Tuning a nanobody against a VOC domain-containing protein

The target is a VOC domain-containing protein: MAPVARVRSVVLDCPEPLELARFYAQIAGGTPEEEDPDWVVLQIPGGPRLAFQRVTGLTPSEWPRSDRNAQQFHLDFDAGPTWEELDAAHEKVLALGARPLDLEDREKKDFQVYADPAGHPFCLCRIEHP

The starting nanobody, numbered sequentially along its chain: EVQLVESGGGLVKPGGSLRLSCAASGFTFSDYAMFWFRQAPGKEREFVSAIYDDGLIVYADSVKGRFTISRDNAKNSLYLQMNSLRAEDTAVYYCVTQDTEDGIVTRYWGQGTLVTVSS

Structure prediction before any mutation:
């Protein structure tokens, strides 16, 4: 059965679309394109198209809670195959304004969890085989 | 109105120690993450360490095991204990706080304190 449609974009609600688009552009590349003040687009090179939609009064995710303000989706970013490469990305995302949410259990996990400036969870992943 | 004033910088030999302090005012200190950044001559500012309002502490890999960040919320003060100093630690060290209200990252920087590690 042929698909009904193609994926166009993943949309993130945020209080300041251009600022959040710039944040992700620093992580994954691309140039934010402000289509209007409430809608900014970022085509990640070789990756998904992101769109940023202004929402006033947004209540940030309370990850890892699942019973209130739970995340619905999050982005995973490959930070490289080694912990050294992930640690370099880690320093850069903190410098960009991410807040760490879970940095524990490197022995068992290949990722670390952060909140972006709008409060959306995302992961930096150590992936040996992209 | 946010003010961050660093002190404790100076000249030290390799292997030596220094303790940096930052006096903060103009905001509710205990509600905000506090950071140390540094800038070596001819280089961009780089992250050194953070201590968050919930007590989580993070270090850049280059300083892990040698530097210790701490805060005293009663004194509105941030500290960085630097041990086993190396020539590559030479930089201006900045006390920083940031506000992410409304999804905008706004940073407030002190004027910096110079640390020189030289024989």
């Amino acid at each position: 059965m042929a698909p009904v449609a193609r994926v166009r974009s993943v949309v993130l609600d945020c209080p300041e679309p251009l600022e959040l688009a710039r944040f992700y552009a620093q992580i994954a590349g691309g140039t934010p394109e402000e289509e209007d003040p409430d809608w900014v687009v970022l085509q990640i090179p070789g990756g998904p198209r992101l769109a940023f939609q202004r929402v006033t009064g947004l209540t940030p995710s309370e990850w890892p809670r699942s019973d209130r303000n739970a995340q619905q989706f999050h982005l995973d970013f490959d930070a490289g195959p080694t912990w050294e490469e992930l640690d370099a990305a880690h320093e850069k995302v903190l410098a960009l304004g991410a807040r760490p949410l879970d940095l524990e259990d490197r022995e068992k996990k290949d990722f670390q969890v952060y909140a972006d400036p709008a409060g959306h969870p995302f992961c930096l992943c150590r992936i040996e085989h992209p | 109105e946010v003010q961050l004033v660093e002190s404790g910088g100076g000249l030290v030999k390799p292997g030596g120690s220094l303790r940096l302090s930052c006096a903060a005012s103009g905001f509710t200190f205990s509600d905000y993450a506090m950071f140390w950044f540094r800038q070596a001559p001819g280089k961009e500012r780089e992250f050194v360490s953070a201590i968050y309002d919930d007590g989580l502490i993070v270090y850049a890999d280059s300083v892990k095991g040698r530097f210790t960040i701490s805060r005293d919320n009663a004194k509105n003060s941030l500290y960085l204990q630097m041990n086993s100093l190396r020539a590559e630690d030479t930089a201006v060290y900045y006390c920083v706080t940031q506000d992410t209200e409304d999804g905008i990252v706004t940073r407030y920087w002190g004027q910096g304190t110079l640390v020189t590690v030289s024989s």

All structures and binding changes here are computed predictions, not measurements.

Q: Binder V58 rests against target H90 and L94, binder D102 grazes target P15 and E16, and binder I104 leans on that same E16. Should the combination V58->A, D102->G and I104->V be avoided?

A: No, it boosts predicted binding, and this candidate becomes the incumbent, the design to beat. A58 only brushes H90 and L94, G102 stays peripheral, and V104 still meets E16. Less crowding at 58 or less negative charge near E16 may help, but this comparison cannot separate the mutations.

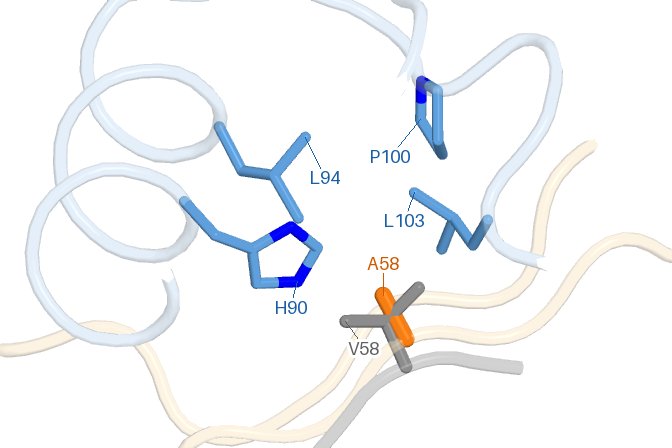
V58->A beside target H90, L94, P100 and L103, with the old side chain gray, the new one orange and target residues blue. Only one of the repeated predictions is pictured each time, with dashes for its possible hydrogen bonds; the description keeps to bonds found in a majority of the models.

Q: Binder Y52 lies against target R99 and P100. I need a binder at least as good as the incumbent. Does Y52->H clear that bar?

A: No, it is predicted to fall far short and is dropped. The candidate has no reliable placement on the target. Histidine's smaller, more polar ring probably covers the proline and the arginine's stalk less well.

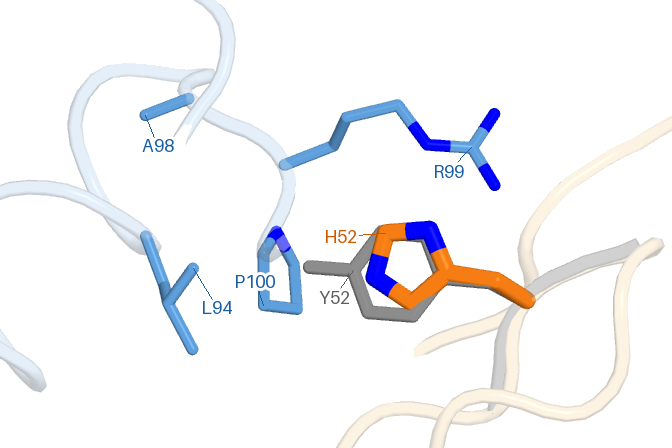
Y52->H on the earlier design's pose, with target L94, A98, R99 and P100.

Q: Binder Q98 skims target G97, while binder G102 and V104 sit by target E16. We are deciding what to keep, so should a candidate with Q98->W, G102->R and V104->S bind worse than the incumbent?

A: Yes, far worse in the prediction, so it is discarded. No trustworthy complex emerges to explain why. Tryptophan may be too bulky beside G97, or serine may give up valine's packing on E16.

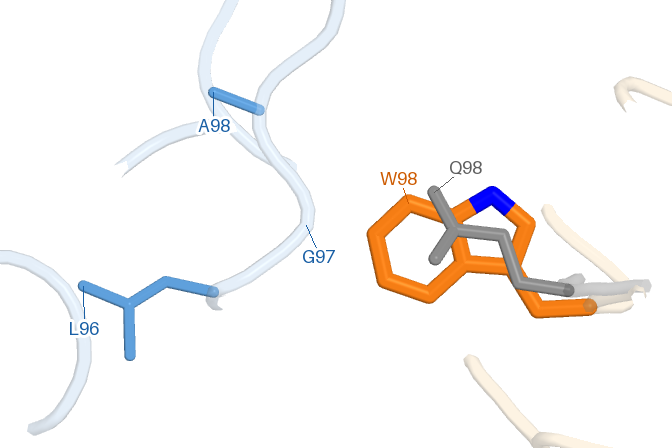
Q98->W on the earlier design's pose, with target L96, G97 and A98.

Q: Binder T100 brushes target G97 and P117, binder V104 meets target E16, and binder R107 hydrogen-bonds to the backbone of target L94 and A95. Hypothetically, would T100->L, V104->K and R107->V make binding worse or better?

A: Much worse, as modelled, and the incumbent stays. The binding geometry is uncertain. Valine's side chain cannot donate arginine's hydrogen bonds, a plausible cost, though the other mutations may contribute.

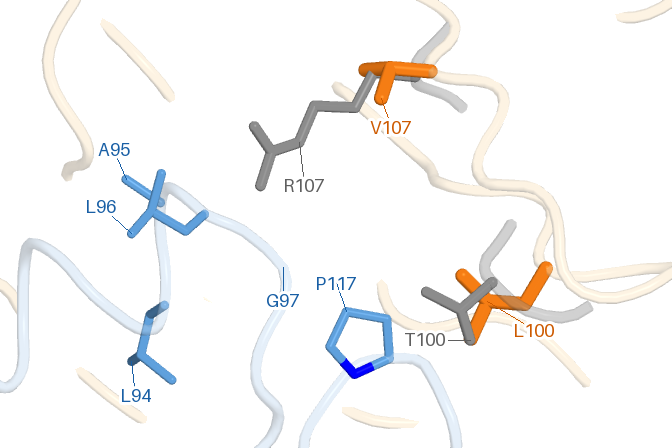
R107->V and T100->L on the earlier design's pose, with target L94, A95, G97 and P117.

Q: Binder D99 has no lasting contact with the target, while binder V105 nestles against target G97 and P117. Do D99->K and V105->L leave affinity intact?

A: No, predicted affinity drops sharply, with no dependable bound arrangement, and neither mutation is kept. Leucine may fit valine's spot poorly, or the charge reversal at 99 may disturb the binder's CDR3 loop, which holds both positions.

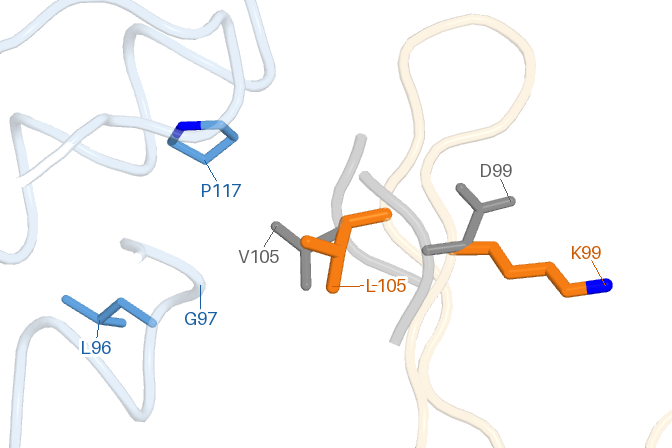
V105->L and D99->K on the earlier design's pose, with target L96, G97 and P117.

Q: Binder F29, in the CDR1 loop, makes no consistent contact with the target. Should F29->L be avoided?

A: No, it improves computed binding and joins the incumbent. L29 does not engage the target either. Elsewhere, binder F37 gains packing on target A95, and binder K64 loses a salt bridge to target D87. The contacts offer no direct explanation; the loop may simply settle differently.

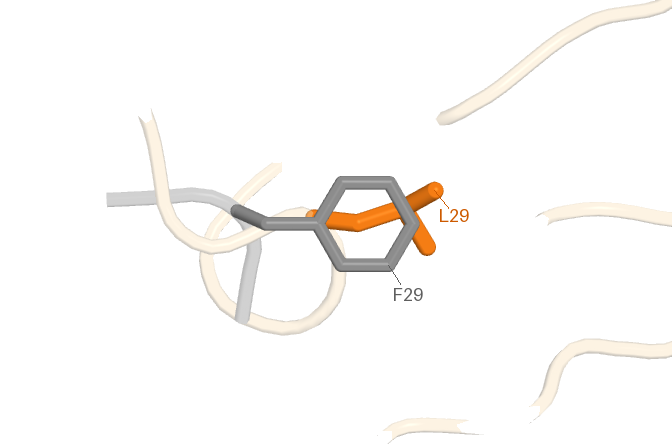
F29->L, with no target residue close enough to draw.

Q: Binder D53 forms a salt bridge with target R99, binder I57 has no regular partner, and binder G102 skims target P15 and E16. Does a candidate with D53->E, I57->F and G102->L at least match the incumbent?

A: No, it is expected to fall short and is set aside. E53 keeps the salt bridge, F57 grazes target L103, and L102 touches as lightly as glycine does. These contacts leave the loss unexplained, although both new hydrophobic side chains seem to find little to bury against.

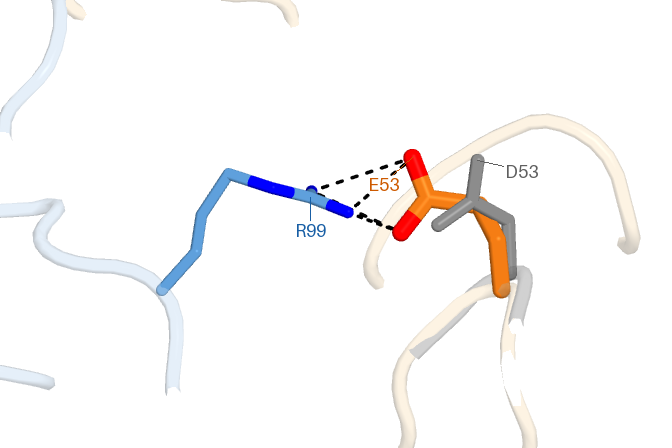
D53->E beside target R99.

Q: Binder L29 is off the interface, binder G102 lies near target P15 and E16, and binder V105 presses on target G97 and P117. Should we expect L29->S, G102->D and V105->F to bind worse than the incumbent?

A: Yes, predicted binding is worse, and the incumbent holds. S29 stays out of contact, F105 keeps valine's partners, and D102 brushes target P15, L58 and P60. Binder Q98 gains a hydrogen bond to target G97's backbone, but binder V104 leaves target E16 and binder D61 nears the like-charged target E91. The interface may have shifted unfavorably, with no single mutation clearly responsible.

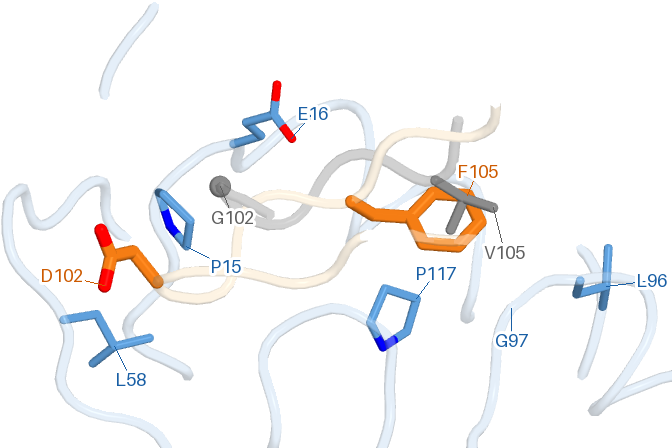
V105->F and G102->D with target P15, E16, L58, G97 and P117.

Q: Binder L56 rests on target P100, while binder Q98 and T100 lightly touch target G97, with T100 also reaching target P117. Would L56->Y, Q98->E and T100->V make binding worse or better?

A: Far worse, by prediction, so none is carried forward. Without a credible pose, the cause is a guess. Tyrosine might crowd P100, or glutamate might put a charge where nothing compensates for it.

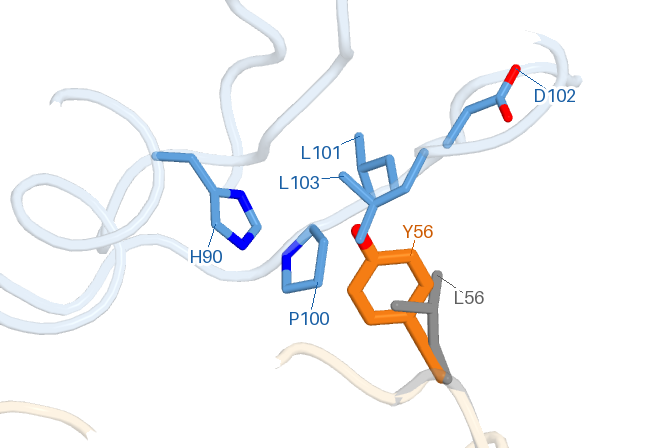
L56->Y on the earlier design's pose, with target H90, P100, L101 and L103.

Q: Binder F35 grazes target L94, binder L56 covers target P100, and binder R107 lies on target A95 while hydrogen-bonding to the backbone there and at L94. Do F35->L, L56->D and R107->E preserve affinity?

A: No, computed affinity falls steeply, no clear binding mode appears, and the candidate is rejected. Aspartate is a poor substitute for a greasy contact, and glutamate cannot donate hydrogen bonds to backbone carbonyls. Either could explain the loss.

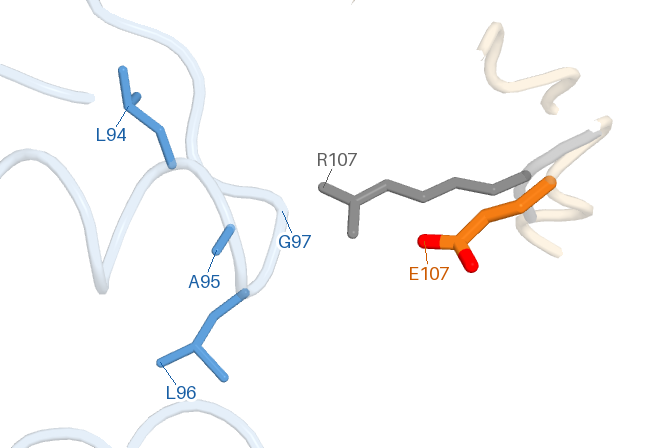
R107->E on the earlier design's pose, with target L94, A95, L96 and G97.

Q: Binder Y59 just reaches target H90, and binder R107 holds the backbone of target L94 and A95. Should the pair Y59->R and R107->L be avoided?

A: Yes, modelled binding drops heavily and the pose is unreliable, so the incumbent remains. Valine, glutamate and leucine at 107 all accompany large losses. This suggests that arginine's hydrogen bonds matter, though each replacement comes with other mutations.

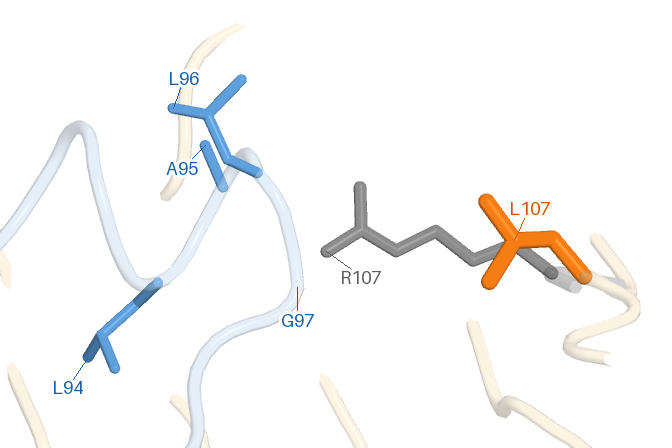
R107->L on the earlier design's pose, with target L94, A95, L96 and G97.

Q: Binder T100 makes glancing contact with target G97 and P117. I need something no weaker than the incumbent. Does T100->E qualify?

A: Yes, it roughly matches it in predicted binding, but a tie leaves T100 in place. E100 lies along target R99 and forms a salt bridge with it. Binder V104 gains target P15, while binder V105 loses target G97. The changes may cancel, and R99 already has acidic partners, so another may add little.

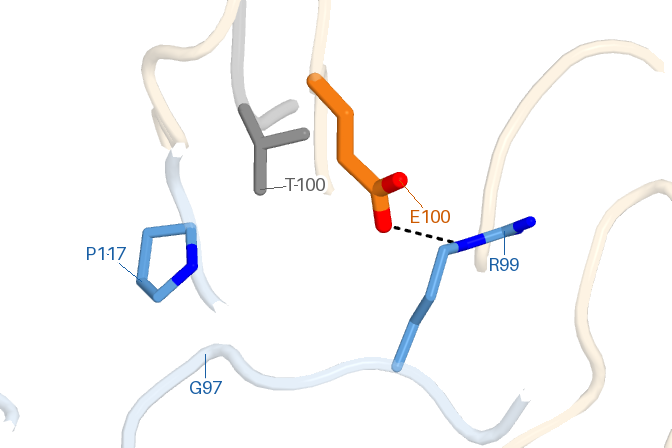
T100->E with target G97, R99 and P117.

Q: Binder A33 has no stable target contact, binder A58 skims target H90 and L94, and binder V105 sits on target G97 and P117. In choosing what to keep, should we expect A33->D, A58->V and V105->K to weaken binding?

A: Yes, the predicted loss is large, and the candidate is left behind. Its position on the target is unresolved. Lysine may suit the nonpolar spot by P117 badly, but the new charge at 33 and the bulk at 58 are also suspects.

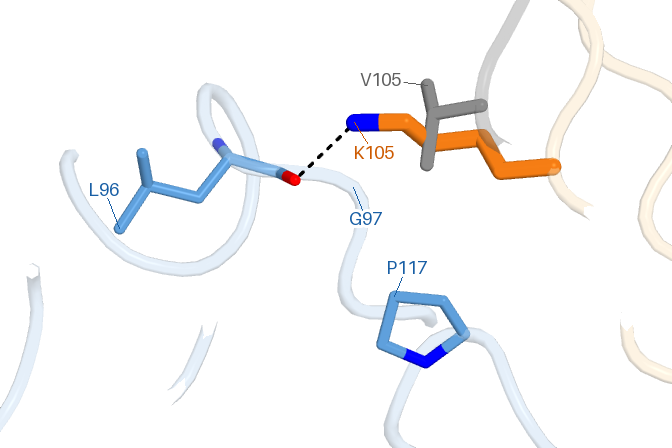
V105->K with target L96, G97 and P117.

Q: Binder Y52 covers target R99 and P100, and binder D53 pairs with that arginine's charge. Hypothetically, would Y52->W and D53->E make binding worse or better?

A: Neither, as computed, so the incumbent is unchanged. W52 keeps tyrosine's partners and adds target L94, while E53 retains the salt bridge. Set beside the histidine result, this suggests that 52 needs a large aromatic ring, with no evident reward for going beyond tyrosine.

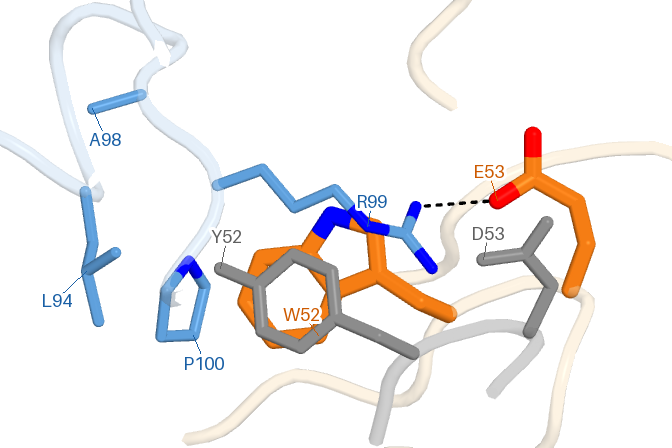
Y52->W and D53->E with target L94, A98, R99 and P100.

Q: Binder F35 lightly touches target L94, and binder D53 is salt-bridged to target R99. Do F35->L and D53->Y leave affinity where it is?

A: No, predicted affinity actually rises, making this the new incumbent. L35 has no steady contact, while Y53 both hydrogen-bonds to R99 and lies against it. Binder Y59 gains a backbone hydrogen bond to target H90, and binder T100 settles onto target P117. Arginine's flat charged group often pairs well with aromatic rings, which may outweigh the lost salt bridge, though F35->L could share the credit.

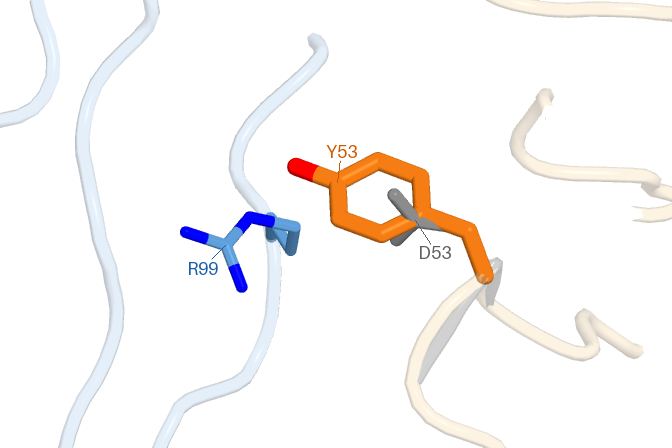
D53->Y beside target R99.

Q: Binder Y53 now engages target R99, and binder V105 still rests on target G97 and P117. Should Y53->D together with V105->Q be avoided?

A: Yes, expected binding drops greatly, and neither is adopted. D53 restores the salt bridge, and Q105 keeps valine's partners while hydrogen-bonding to G97's backbone. Among other shifts, however, binder L56 loses target L103 and binder Y59 loses its bond to target H90. The new polar contacts apparently cannot replace what tyrosine and valine together provide.

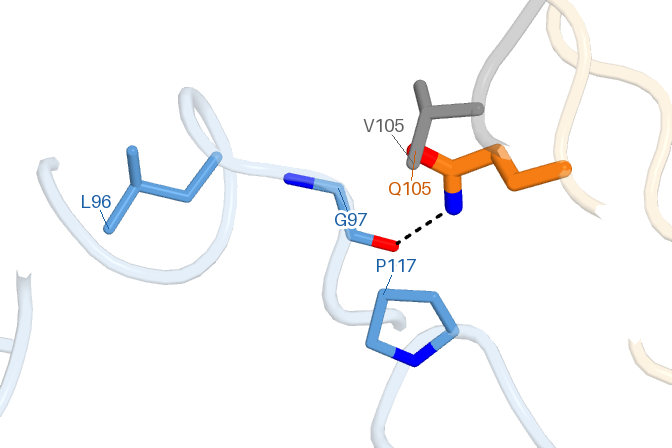
V105->Q with target L96, G97 and P117.

Q: Binder A58 sits just within reach of target H90, L94 and L103. I need a binder at least as good as the incumbent. Does A58->V clear that bar?

A: No, it falls short in the prediction, so alanine stays. V58 packs more fully on H90 and L94. Yet binder Y59 loses its bond to H90, binder D54 its salt bridge to target R99, and binder L56 its contact with target L101. This lone mutation suggests that extra bulk at 58 props the neighboring surfaces apart.

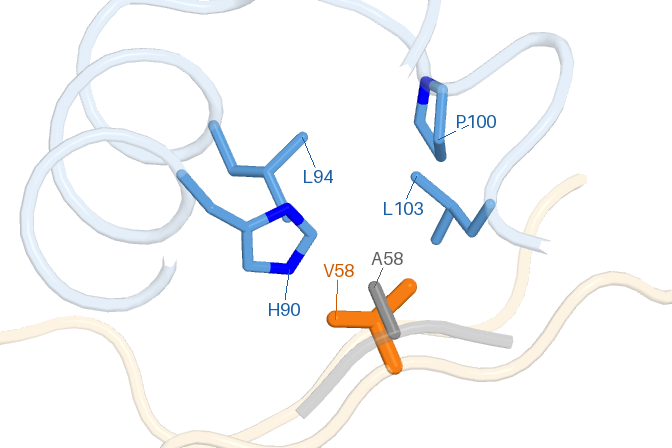
A58->V with target H90, L94, P100 and L103.

The best design carries F29->L, F35->L, D53->Y, V58->A, D102->G and I104->V. It has a confidently modelled interface and is predicted to bind far better than the start.

Its sequence: EVQLVESGGGLVKPGGSLRLSCAASGFTLSDYAMLWFRQAPGKEREFVSAIYYDGLIAYADSVKGRFTISRDNAKNSLYLQMNSLRAEDTAVYYCVTQDTEGGVVTRYWGQGTLVTVSS

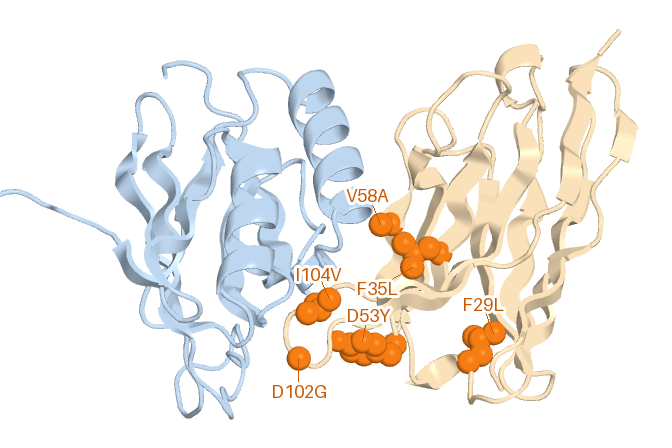
The final complex, with the target pale blue, the binder pale orange and side chains that differ from the start as orange spheres.

The predictions favor a binder whose CDR2 loop wraps target R99 and P100. That means a large aromatic at binder 52, tyrosine at 53 (tested alongside leucine at 35), aspartate at 54 for the salt bridge, and leucine at 56 against target P100, L101 and L103. Alanine is preferred to valine at binder 58, probably letting binder Y59 reach target H90. Away from the interface, leucine beats phenylalanine at binder 29.

Around target L94 and A95, the favored design packs with binder F37 and F47 and hydrogen-bonds to the backbone through binder R107. It also keeps compact valines at binder 104, against target E16, and at binder 105, against target G97 and P117.

The predictions argue most directly against histidine at binder 52 and added bulk at 58. They also discourage replacing binder L56, V105 or R107, although that evidence comes entirely from combined mutations. An added salt bridge or hydrogen bond is not enough reason to keep a mutation, because contacts elsewhere on the interface can be lost in exchange.